# Single-residue swaps in a nanobody against a putative Bacteroidota endonuclease

Target, a putative endonuclease from Bacteroidota: MPYTVYILYSTKNEKIYIGFTSNLIERFKSHNYLSRESWTVRYRPWEVIYCEYFIDKADAMKRERALKSGQGRNWIHQKIIMEYHCIEFISA

Starting nanobody binder, numbered sequentially along the chain: QLQLVESGGGLVQPGGSLRLSCEASGFSVSTILTYWYRQAPGKQRELVAFIDPQGSIQYADSVKGRFTISRDNAKNTVYLQMNSLRPEDTAIYYCVTLRLYRGILYEYWGKGTPVTVSS

All structures and outcomes below were computed, and none was confirmed by experiment.

## Q58W

Binder Gln58, in CDR2, hydrogen-bonded to the backbone of target Tyr53 and Ile55 and lay against Phe54 and Ile55. With Q58W, the binder was predicted to bind far less tightly, and the starting design remained the current lead. The mutant could not be placed reliably on the target. A bulky indole probably could not reproduce the amide's backbone bonds.

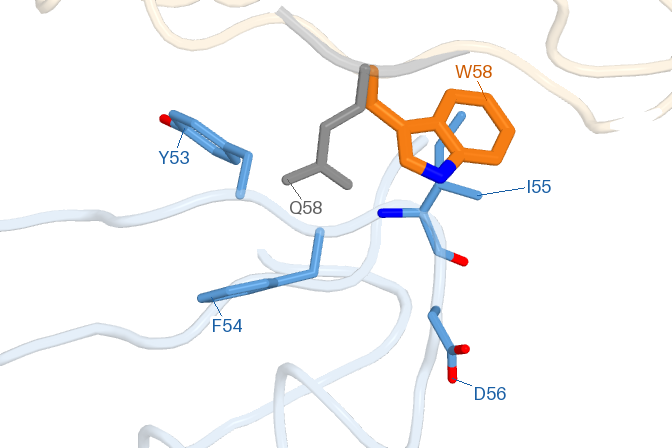
Q58W laid onto the starting pose near target Tyr53, Phe54, Ile55 and Asp56, with the old side chain gray, the new one orange and target residues blue. Dashes in these pictures mark polar contacts in a single prediction; the text goes by what most predictions agree on, which may be fewer bonds.

## L98H

Binder Leu98, in CDR3, touched target Met1, Ile25 and Tyr53. After L98H, the binder was expected to bind as before, and the swap was not kept. His98 only grazed Ile25, so the contacts did not explain the tolerance.

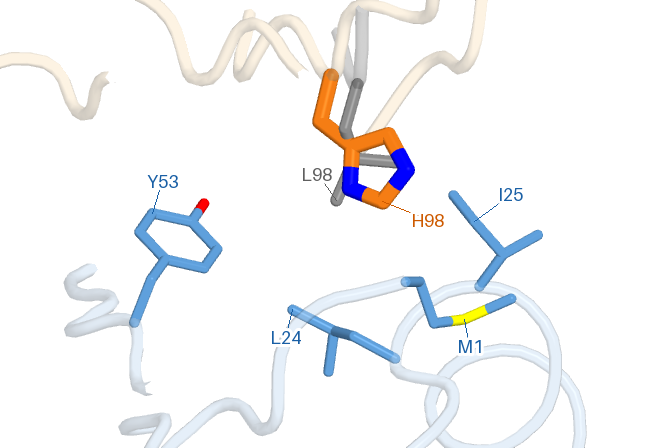
L98H with target Met1, Leu24, Ile25 and Tyr53.

## D52T

Binder Asp52, in CDR2, rested against target Tyr53. When D52T was introduced, predicted binding stayed about the same, leaving the current lead in place. Thr52 still met Tyr53, suggesting that this contact needed no charge. Elsewhere, the backbone of binder Gly103 gained a hydrogen bond to target Tyr33, while binder Leu98 and Leu100 lost target Met1 and Val48, respectively.

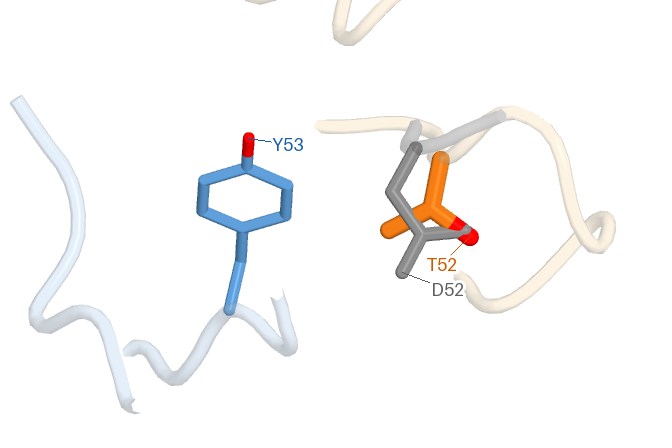
D52T beside target Tyr53.

## I32A

Binder Ile32, in CDR1, had no consistent contact with the target. With I32A, modelled binding improved, and this mutant became the current lead. Ala32 made no lasting contact either, so the gain had no direct explanation. A smaller side chain may have helped the loop position its neighbor, binder Leu33.

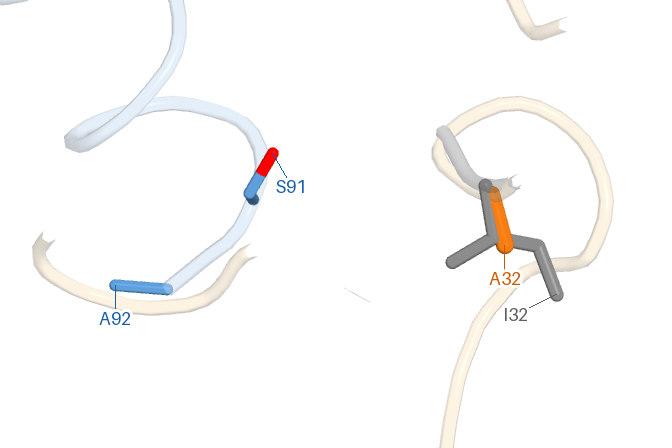
I32A with target Ser91 and Ala92.

## L33N

Binder Leu33, in CDR1, sat against target Pro2 and Tyr53. In short, the prediction for L33N was much worse, and the swap was dropped. No dependable binding arrangement emerged. A polar amide was probably a poor substitute for leucine against the nonpolar faces of these rings.

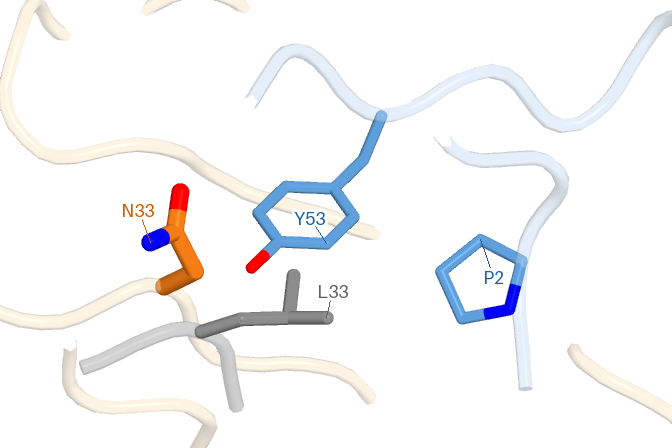
L33N near target Pro2 and Tyr53.

## Y101F

Binder Tyr101, in CDR3, did not steadily engage the target. The binder bearing Y101F was predicted to stick about as well as the current lead, which was retained. Phe101 likewise found no regular partner, suggesting that the hydroxyl had contributed little.

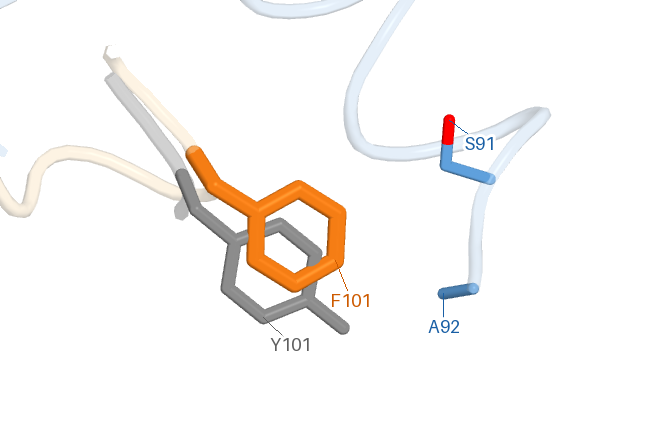
Y101F with target Ser91 and Ala92.

## L100I

Binder Leu100, in CDR3, touched Val48 on a target strand. With L100I, the binder appeared to bind more tightly in the prediction, making I32A+L100I the current lead. Ile100 kept Val48 and also reached target Cys51. Moving the branch closer to the backbone probably gave a better fit to this hydrophobic surface.

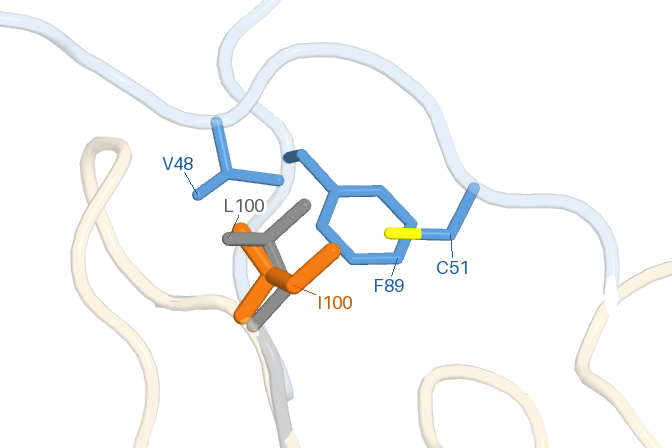
L100I with target Val48, Cys51 and Phe89.

## L98H, retested

In the current lead, binder Leu98 contacted target Ile25 and Tyr53. After L98H, the binder was expected to bind more loosely, and the swap was rejected. His98 touched Met1 instead, and binder Leu105 lost a contact it now had with target Val48. Since the same swap had been neutral earlier, the cost of a more polar ring here seemed to depend on the surrounding binder residues.

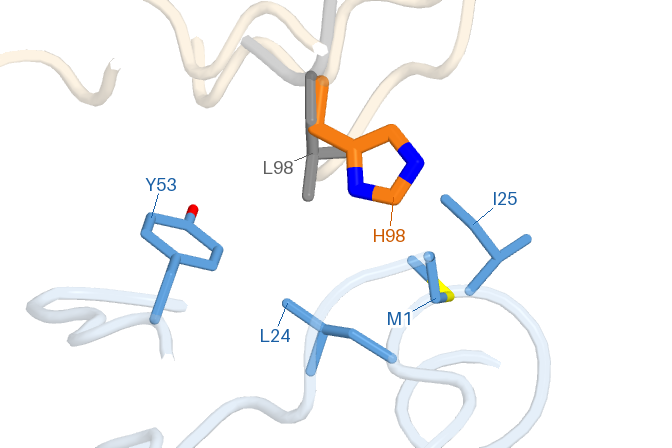
L98H shown with target Met1, Leu24, Ile25 and Tyr53.

## D52S

Binder Asp52 still leaned on target Tyr53. When D52S was introduced, computed binding hardly changed, and aspartate was retained. Ser52 preserved the contact, although binder Leu98 lost its own with Tyr53. Together with D52T, this suggested that several small polar residues could serve here.

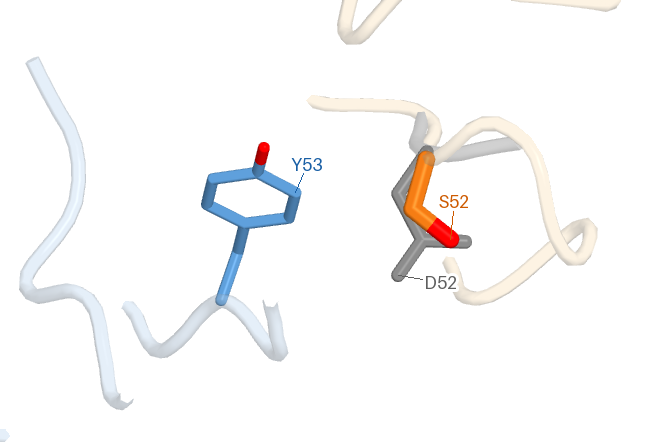
D52S beside target Tyr53.

## L33F

Binder Leu33, which contacted target Pro2 and Tyr53, was exchanged for phenylalanine. With L33F, predicted binding weakened sharply, so leucine stayed. The mutant's position on the target was too uncertain to assign contacts. As both a polar residue and a larger nonpolar one fared badly, the site probably depended on leucine's shape as well as its hydrophobicity.

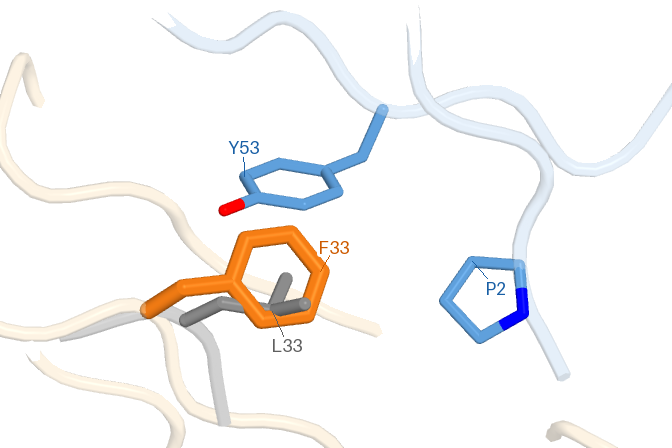
L33F near target Pro2 and Tyr53.

## F50Y

Binder Phe50, in CDR2, nestled against target Pro2, Tyr53, Phe54 and Ile55. The computed verdict on F50Y was far worse, and the current lead stood. Tyr50 kept Pro2 and Tyr53 and hydrogen-bonded to the Tyr53 backbone, but no longer touched Phe54 or Ile55. Binder Gln58 also lost its bond to the Ile55 backbone. Accommodating the hydroxyl apparently cost more than the new bond returned.

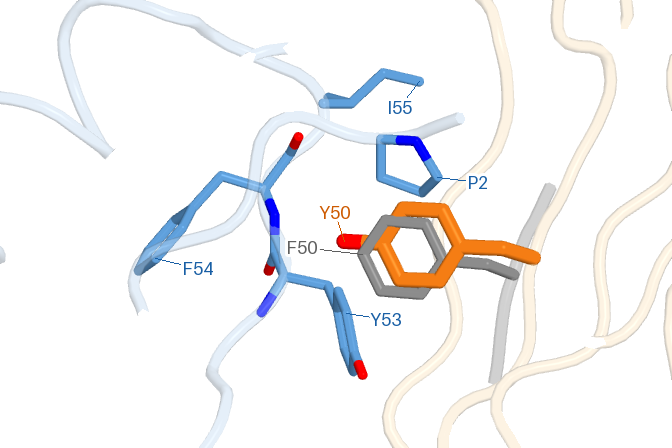
F50Y with target Pro2, Tyr53, Phe54 and Ile55.

## T31R

Binder Thr31, in CDR1, had no stable partner on the target. With T31R, the binder was predicted to bind about as tightly, and the swap was not carried forward. Arg31 found no partner either, which probably explained why its added length and charge mattered little.

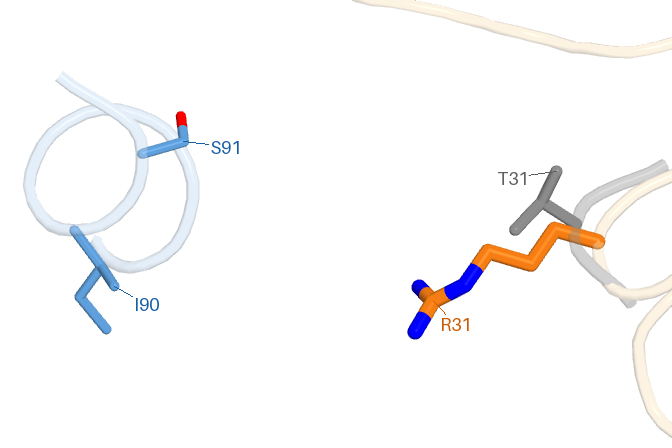
T31R with target Ile90 and Ser91.

## F50I

Isoleucine replaced binder Phe50, whose ring spanned target Pro2, Tyr53, Phe54 and Ile55. After F50I, the binder was expected to bind more loosely, so phenylalanine was kept. Ile50 held Pro2, Tyr53 and Ile55 but missed Phe54. The penalty was milder than for tyrosine, suggesting that the site tolerated a smaller hydrophobic group better than an added hydroxyl.

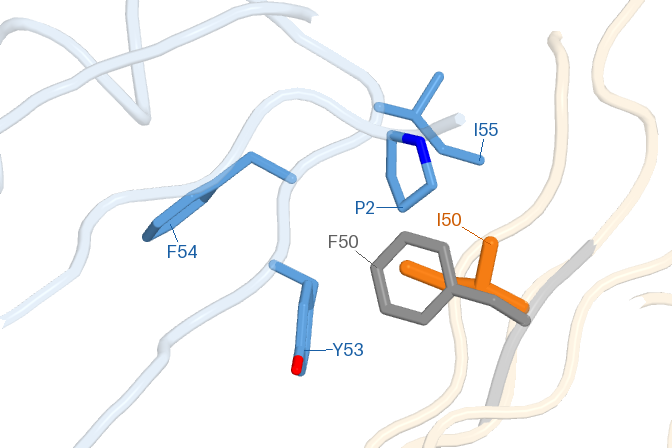
F50I with target Pro2, Tyr53, Phe54 and Ile55.

## L105P

Binder Leu105, in CDR3, lay against Leu24, Ile25 and Phe28 on a target helix, and against target Val48. When L105P was introduced, predicted binding improved greatly, and I32A+L100I+L105P became the current lead. Pro105 touched the same residues, while binder Leu98 gained contacts with target Met1 and Leu24. Proline restricts the backbone and may have held CDR3 in a shape that seated Leu98 better.

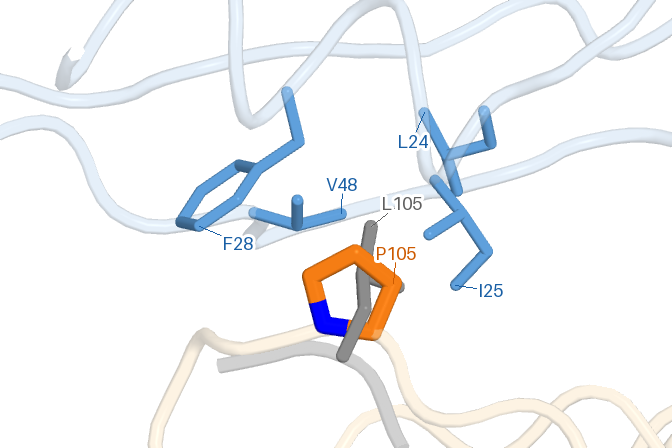
L105P with target Leu24, Ile25, Phe28 and Val48.

## P105I

Binder Pro105, which covered target Leu24, Ile25, Phe28 and Val48, was changed to isoleucine. With P105I, modelled binding weakened greatly, and proline was retained. Ile105 reached the same partners, but binder Leu98 lost target Tyr53. Because leucine, isoleucine and proline all met the same patch, proline's advantage probably lay in loop geometry.

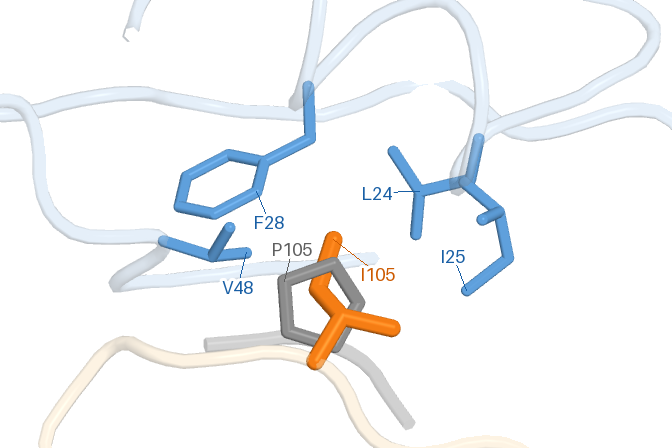
P105I with target Leu24, Ile25, Phe28 and Val48.

## Y35E

Binder Tyr35, in CDR1, rested on target Met1 and Pro2. In a word, the predicted effect of Y35E was neutral, and the swap was not adopted. Glu35 touched only Pro2, while binder Leu98 lost target Leu24 and binder Ile100 lost target Cys51. The contacts left it unclear why these losses were tolerated.

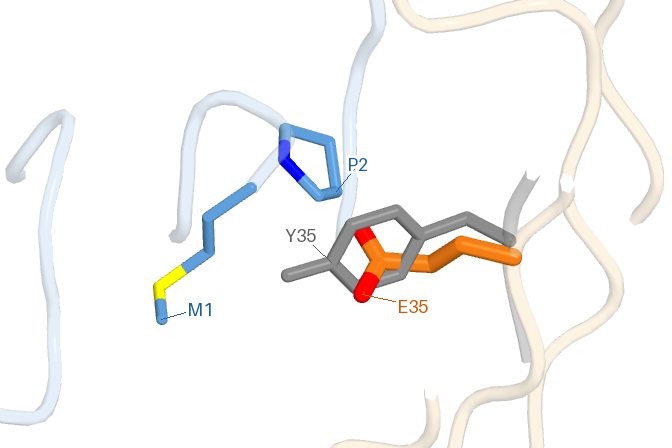
Y35E near target Met1 and Pro2.

## I32A+L100I+L105P

The best design overall carried I32A+L100I+L105P and was predicted to bind far better than the start, through a confidently modelled interface.

Final sequence: QLQLVESGGGLVQPGGSLRLSCEASGFSVSTALTYWYRQAPGKQRELVAFIDPQGSIQYADSVKGRFTISRDNAKNTVYLQMNSLRPEDTAIYYCVTLRIYRGIPYEYWGKGTPVTVSS

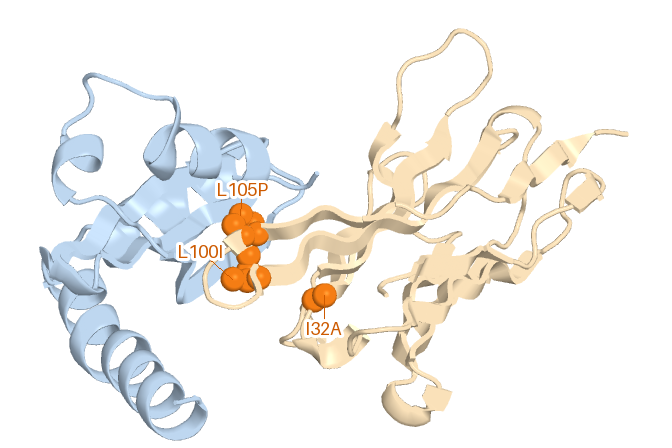
The final complex, with the target pale blue, the binder pale orange and the side chains changed by I32A+L100I+L105P as orange spheres.

The predictions favored a binder that fitted two largely nonpolar patches on this target. At the first, formed by target Met1, Pro2 and Tyr53 to Ile55, they favored leucine at binder position 33, phenylalanine at 50 and a glutamine at 58 that could bond to the target backbone. Binder Tyr37 bonded to the Met1 backbone and binder Leu47 touched Pro2 and Ile55, although neither framework residue was varied.

At the second patch, formed by target Leu24, Ile25, Phe28, Val48 and Cys51, they favored a hydrophobic CDR3 with β-branched Ile100, rigid Pro105 and a Leu98 that bridged to the first patch. Binder Gly103 added a backbone-to-backbone hydrogen bond with Val48, while binder Ile104 and Glu107 touched Phe28 and Ile25, respectively; these positions went untested. Away from direct contact, alanine was preferred to isoleucine at binder position 32, and positions 31, 35, 52 and 101 tolerated the swaps tried.

The binder changes to avoid, according to the predictions, were tryptophan at 58, a polar amide or bulky ring at 33, an added hydroxyl or smaller side chain at 50, histidine at 98 once Ala32 and Ile100 were present, and an open-chain hydrophobic residue in place of Pro105.